# Fitting a helical minibinder to a polyketide cyclase

The starting design is a 94-residue minibinder that rests mainly its first and third helices against a polyketide cyclase from Gammaproteobacteria.

Target sequence: MTNSKIEFESFIKAHWSQEDKANAEAALTFVQQIMNDHNFDAIRDRFKGKNYKQHNRNMADGIEGVIKTMSDLVKNAPEFSYDVKYVFVDGAHVIVHSHATLKAAHRDDDSKGMNIIDTWKVEDGELVEHWDAVQGISMDMRLYNLFAGGKVRNTNGVF

Starting binder: GPLTFEELQEKFVPKVTSFLIKVAPASDEDDPADYAIKVLNAAIKTKDADIISATVHVVEHEIRQGAFSPADEKRVRAVIKKAKAAAEKEYRKQ

Modelled complex:
């Protein structure tokens, strides 16, 4: 077993409407496919001809920007994975709070990896907009984020 | 000549990030100064001036952010001096 599997049922809240559940599921399916399965072909096919507005300044806009960033990362860290901790839904917005780790050995060690909050806007089952905040926990991640995070690759603003 | 940090970021993201992730990943070591010294020494061993220079810059940033006690900062700065000399040597070969 190389990648984490998100158990969507474990995140469902009693107060979520059917639309809330659908939005959360769309976001978590995306997280599973790109962050854990590294199935970039499936993501490219899913987003073909569709907009994906990126607010992380260090990624190119569109889904191809996310694919490029993630494929470069997993090339050298094939065990990269998100362990999703919390999911919040407010209308069209889904917030996913995760512990990201480069190695399987780090999975339950919150002194390693990154602390990440992602927000997606969902319209008609599609993830159309993305924001994030990323904290490097260990020094290797802080050095990585500092070097990789200096170049501005889109001008959409961070909010 | 030596590139600025911004120029390194413009030109060399793939190889520097590959080094930081694959060649000098965090170990089970807890001590920040020991990790910084390890990554600087690993960068020197690559004999790649851009990797060495980028590594010096990011470790210097951690110093400015207060990541190290004064004694640890002194230890790390000694290795930075060695790394800067190594980068300069490699730049002269180009």

Binder residues F5, L8, V13, V16, A54 and V58 gather around the target's F147, while binder Q9 hydrogen-bonds to the backbone of target L146 and F147. Further along the first helix, binder I21 sits among target L73, N76, A77, L102 and Y144. Salt bridges join binder E10 to target K151 and binder E62 to target R142.

Every structure and binding outcome here comes from computation, not experiment. Each step makes one or more replacements in the incumbent, the best binder so far.

## The first helix and the cluster around target F147

Step 1. Might the K22->R variant be expected to bind the target more poorly?

Prediction: No, binding should be similar. On the first helix, arginine leans against target N76 as lysine does, keeping a long, positive side chain there. Binder E62 loses its contact with target L143 at no evident cost. The starting design remains the incumbent.

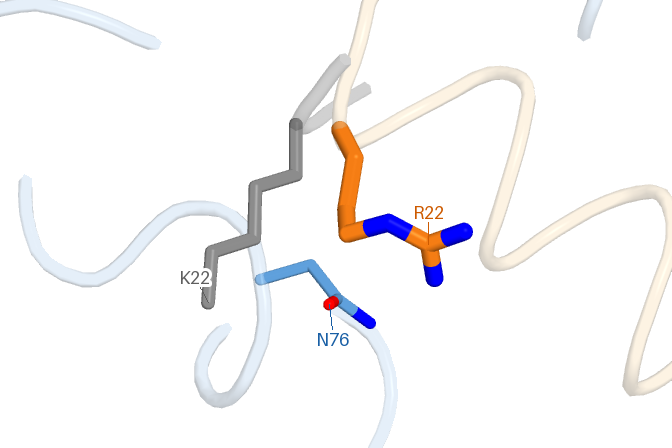
K22->R beside target N76, with the old side chain gray, the new one orange and target residues blue. The close-ups each come from a single predicted structure, whose polar contacts are dashed; some don't hold up in repeat predictions, and the text doesn't count them.

Step 2. Relative to the incumbent, would L8->F/V58->I be expected to raise or lower binding?

Prediction: Lower it, most likely by a wide margin. Position 8 on the first helix still meets target F147, position 58 on the third still meets target L143, L146 and F147, and binder Y35 now reaches L143 too. These contacts do not explain the loss. The larger side chains may crowd the cluster, but neither can be blamed alone, and the pair is dropped.

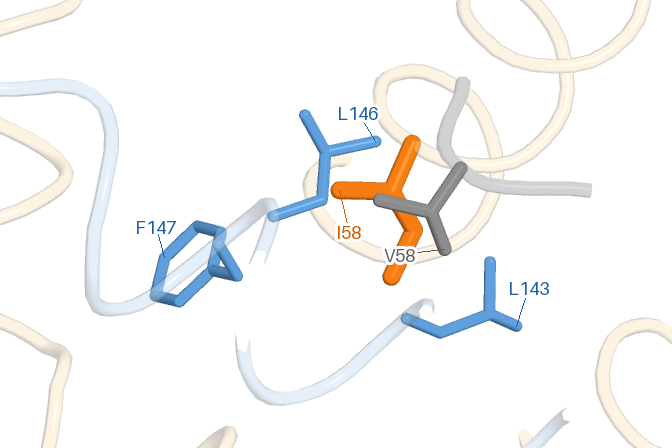
V58->I with target L143, L146 and F147.

Step 3. What is the binding consequence of F5->H/A67->L?

Prediction: Greatly reduced binding. In the incumbent, F5 on the first helix lies against target L146 and F147, and loop residue A67 grazes target M139. The variant cannot be placed reliably on the target. Polar histidine may suit the hydrophobic patch less well than phenylalanine, though the loop's new bulk could also matter. Neither is kept.

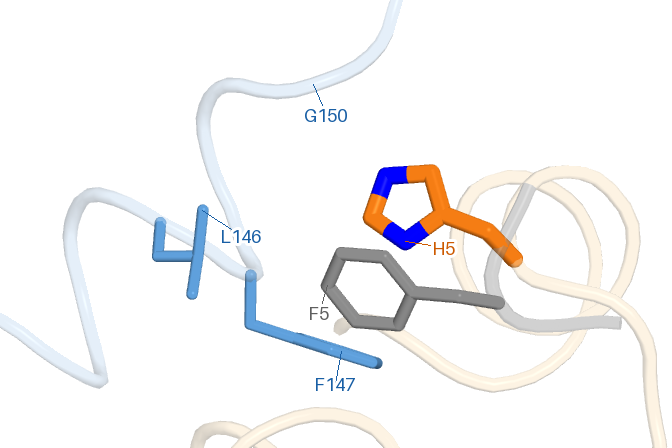
F5->H with target L146, F147 and G150.

Step 4. Does F5->L/P25->K push the binder's affinity up or down?

Prediction: Down, sharply. F5 covers target L146 and F147, and loop residue P25 touches target K103, but neither replacement holds a consistent contact. The binder shifts, bringing its F19 onto target F147 and its L20 onto target L143 and Y144. That apparently fails to repay the loss of binder L8's packing and Q9's hydrogen bonds. The incumbent stands.

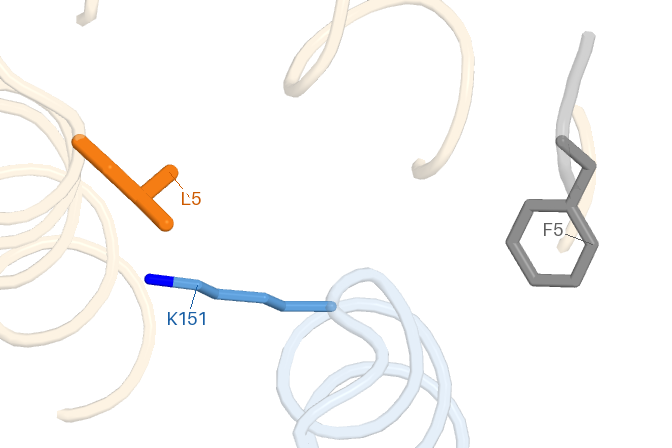
F5->L near target K151, with the old binder laid onto the new pose.

Step 5. Would F12->I hurt the binder's grip on the target?

Prediction: Yes, it should weaken binding greatly. F12, on the first helix, only brushes target F147, and isoleucine makes no lasting contact. However, binder F5 also loses F147, and Q9 loses its bonds to the target backbone. The ring may therefore brace the neighbours that do the binding, and F12 stays.

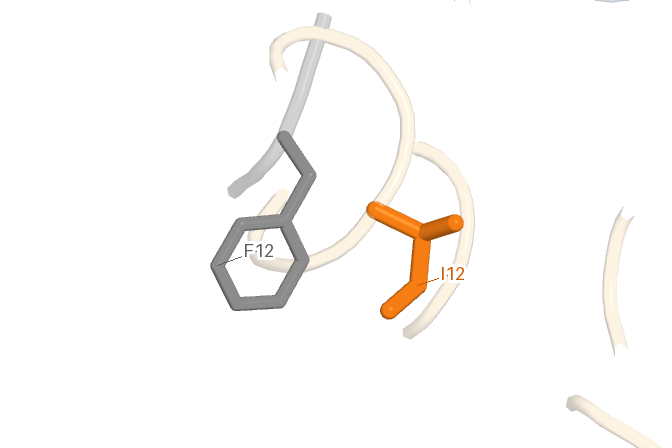
F12->I, with no target residue close enough to draw.

Step 6. Might the V58->L variant be expected to bind more poorly?

Prediction: No, it should bind better. Leucine meets the same target residues as valine, L143, L146 and F147, while the salt bridge from binder E10 to target K151 disappears. The contacts alone do not account for the gain, although leucine's longer reach may fit this hydrophobic surface more closely. The V58->L variant becomes the incumbent.

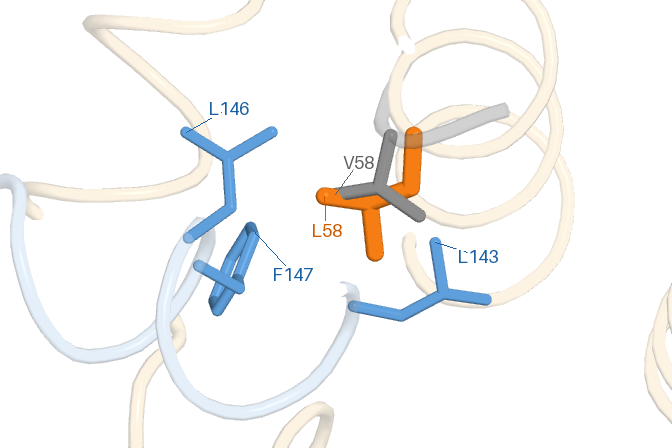
V58->L with target L143, L146 and F147.

## The surface around target Y144 and F147

Step 7. Relative to the incumbent, would T17->K be expected to raise or lower binding?

Prediction: Lower it, most likely severely. T17, on the first helix, rests against target Y144, and with lysine no dependable arrangement of the complex emerges. A long, charged side chain probably finds too little room or water here. T17 is retained.

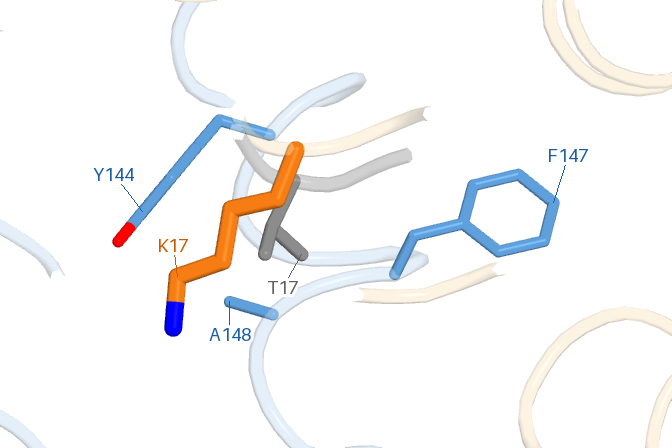
T17->K with target Y144, F147 and A148.

Step 8. How would you summarise the effect of V16->D/L58->D on binding?

Prediction: Greatly reduced binding. Binder V16 and L58 approach target F147 from the first and third helices, with L58 also covering target L143 and L146. The variant's placement is uncertain. Burying carboxylates against nonpolar side chains is costly and is the likely cause, though each aspartate's share is unknown. Both are discarded.

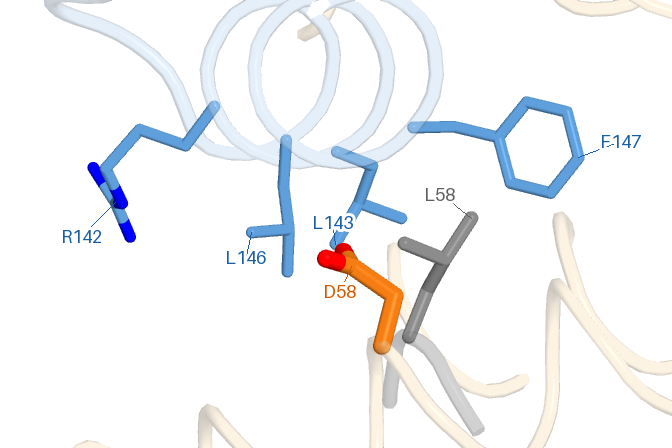
L58->D with target R142, L143, L146 and F147, the variant laid onto the earlier pose.

Step 9. Does I21->S push affinity up or down?

Prediction: Down, by a lot. Isoleucine on the first helix spans target L73, N76, A77, L102 and Y144, whereas serine reaches only Y144. Binder L20 also settles against Y144, but the small, polar serine presumably leaves this mostly hydrophobic pocket underfilled. The incumbent keeps I21.

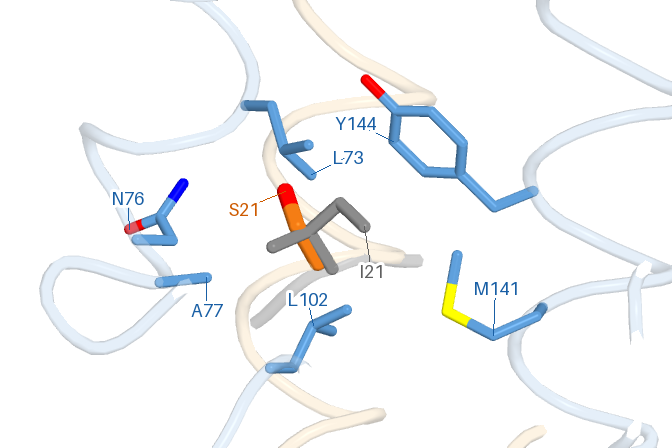
I21->S among target L73, N76, A77, L102, M141 and Y144.

Step 10. Would T17->W/L20->W hurt the binder's grip?

Prediction: Yes, binding should be far weaker. On the first helix, T17 contacts target Y144, and L20 skims target L143, Y144 and F147. With both tryptophans, no convincing binding position is found. The large rings may hold the helix off the target, though either could be responsible. The pair is set aside.

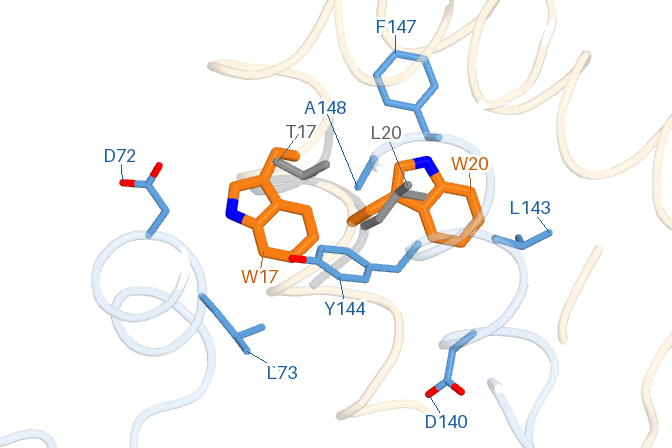
T17->W/L20->W near target L143, Y144, F147 and A148, the variant laid onto the earlier pose.

## The second helix and target M139

Step 11. Might the Y35->M variant be expected to bind more poorly?

Prediction: Yes, poorer binding is expected. Methionine preserves tyrosine's contacts with target M139 and D140. Binder E62 loses target L143, but that also happens without penalty in step 1. Perhaps a rigid ring covers this surface better than a flexible chain. Y35 stays.

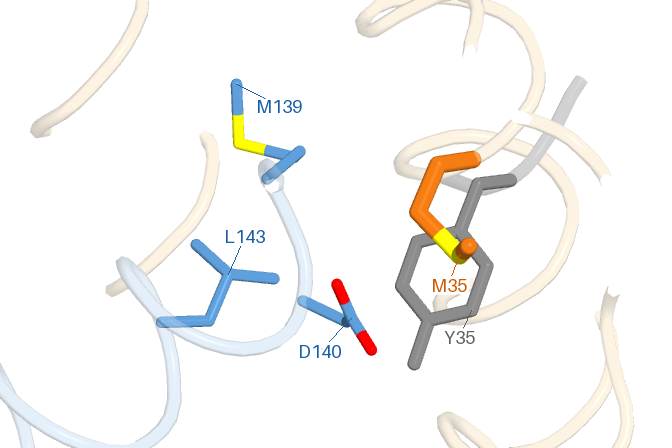
Y35->M with target M139, D140 and L143.

Step 12. Relative to the incumbent, would A36->T be expected to raise or lower binding?

Prediction: Lower it, most likely. Alanine and threonine both make only glancing contact with target M139, and binder E62 again loses target L143. The contacts offer no clear cause, although threonine's branched side chain is generally less comfortable in a helix. A36 is retained.

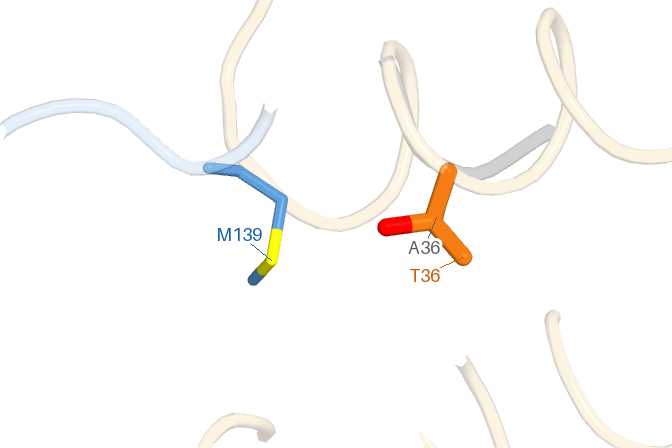
A36->T beside target M139.

## Along the first helix and its following loop

Step 13. What is the binding consequence of F5->L/P25->K now that the incumbent carries L58?

Prediction: Greatly reduced binding. Here binder F5 touches target F147, and P25 touches target L102 and K103. The variant has no trustworthy placement, so L58 does not rescue the pair. Which replacement does the damage remains unresolved, and neither is kept.

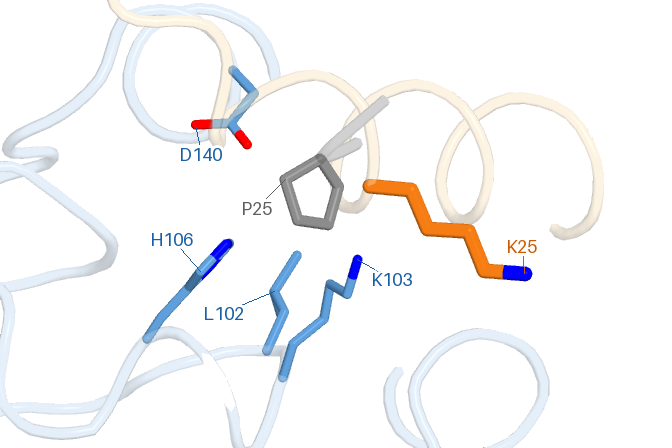
P25->K with target L102, K103, H106 and D140, the variant laid onto the earlier pose.

Step 14. Does L8->Q push affinity up or down?

Prediction: Down, steeply. Binder L8 forms part of the nonpolar wall around target F147, and with glutamine the binder's position becomes uncertain. An amide of similar size probably lacks hydrogen-bond partners in this cluster. The incumbent is unchanged.

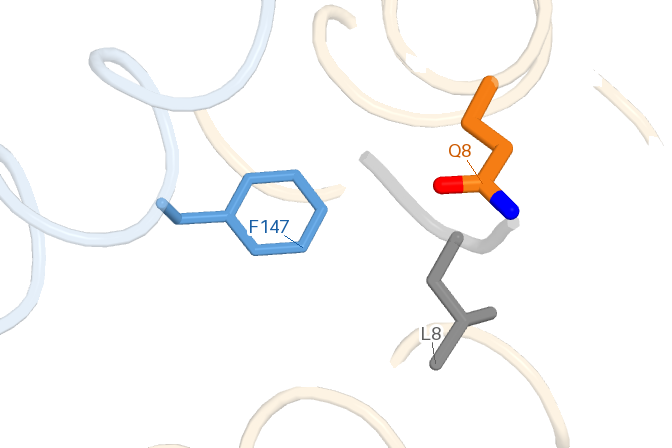
L8->Q beside target F147, the variant laid onto the earlier pose.

Step 15. Would K22->E hurt the binder's grip?

Prediction: No, binding should hold steady. Glutamate touches target N76 more lightly than lysine does. Binder P25 gains target K112, binder A24 loses target D140, and binder D30 approaches the similarly charged target D109. With step 1, this suggests that charge matters little at position 22. K22 stays.

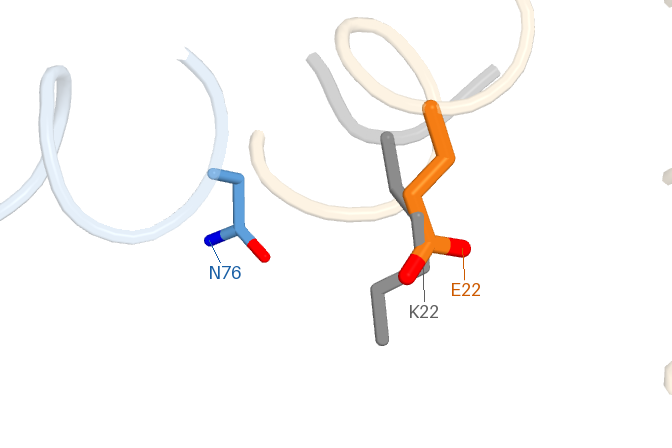
K22->E beside target N76.

Step 16. Might the P14->D/L58->V variant be expected to bind more poorly?

Prediction: No, it should bind better. P14 has no consistent target partner, whereas aspartate forms salt bridges with target K68 and R153, apparently outweighing repulsion from nearby target D72. Removing proline may also steady the first helix. Binder E10 regains its salt bridge to target K151, and binder Q9 reaches target G150.

On the third helix, valine keeps leucine's contacts with target L143, L146 and F147. This variant becomes the incumbent, and because V58 is the original residue, it differs from the starting design only at position 14.

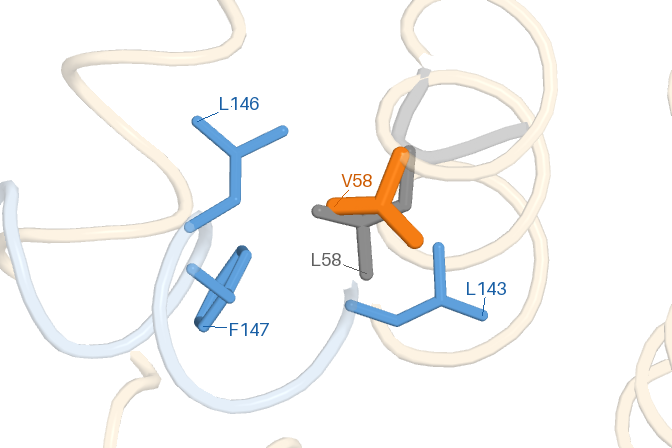
L58->V with target L143, L146 and F147.

## The second and fourth helices

Step 17. Relative to the incumbent, would P32->D be expected to raise or lower binding?

Prediction: Neither; it would likely leave binding unchanged. On the second helix, aspartate keeps proline's contact with target M139 and adds a salt bridge to target R142. That arginine already pairs with binder E62, so another partner may add little. The replacement is not carried forward.

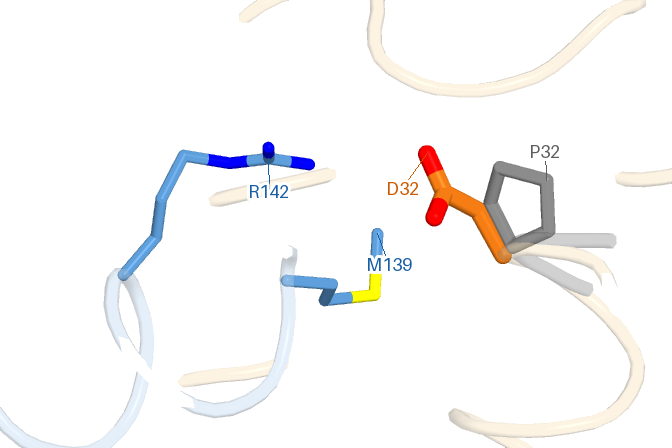
P32->D with target M139 and R142.

Step 18. What is the binding consequence of A86->E?

Prediction: Essentially unaltered binding. Neither alanine nor glutamate engages the target from this position on the fourth helix, which probably explains the indifference. The incumbent stands.

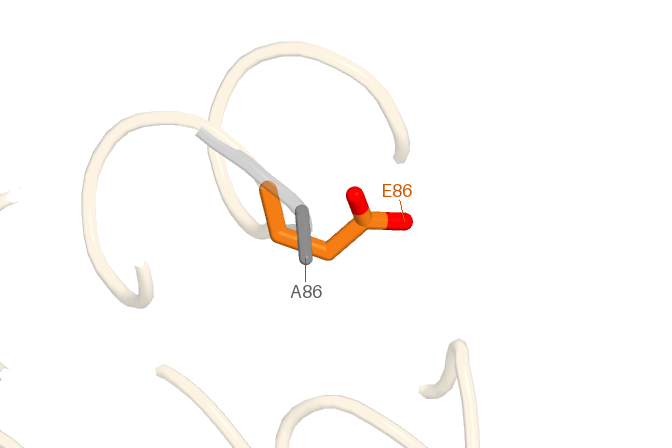
A86->E, with no target residue close enough to draw.

## The interface as a whole

The best design comes from step 16 and is predicted to bind far better than the start. That comparison isolates P14->D, the only net replacement.

Final binder: GPLTFEELQEKFVDKVTSFLIKVAPASDEDDPADYAIKVLNAAIKTKDADIISATVHVVEHEIRQGAFSPADEKRVRAVIKKAKAAAEKEYRKQ

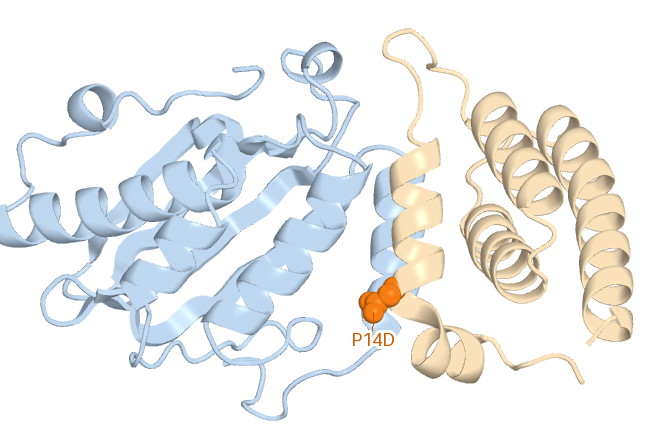
The final complex, with the target pale blue, the binder pale orange and the side chain that differs from the start in orange spheres.

The predictions favor a close hydrophobic fit around target L143, L146 and F147, supplied by binder F5, L8, V13, V16, A54 and valine or leucine at 58. Leucine is preferred there in the starting design but is untested alongside D14. Binder Q9 ties this cluster to the target backbone, and F12 seems to support it.

Elsewhere on the binder, they favor a compact threonine at 17, a pocket-filling isoleucine at 21, tyrosine at 35 and alanine at 36. Aspartate at 14 suits target K68 and R153, complementing the salt bridges made by binder E10 and E62. Binder positions 22, 32 and 86 accept the charged residues tried without predicted gain.

The predictions argue against polar or charged side chains in the hydrophobic cluster, long or bulky ones facing target Y144 from position 17, a small polar one at 21, and giving up the aromatic rings that line or support the interface.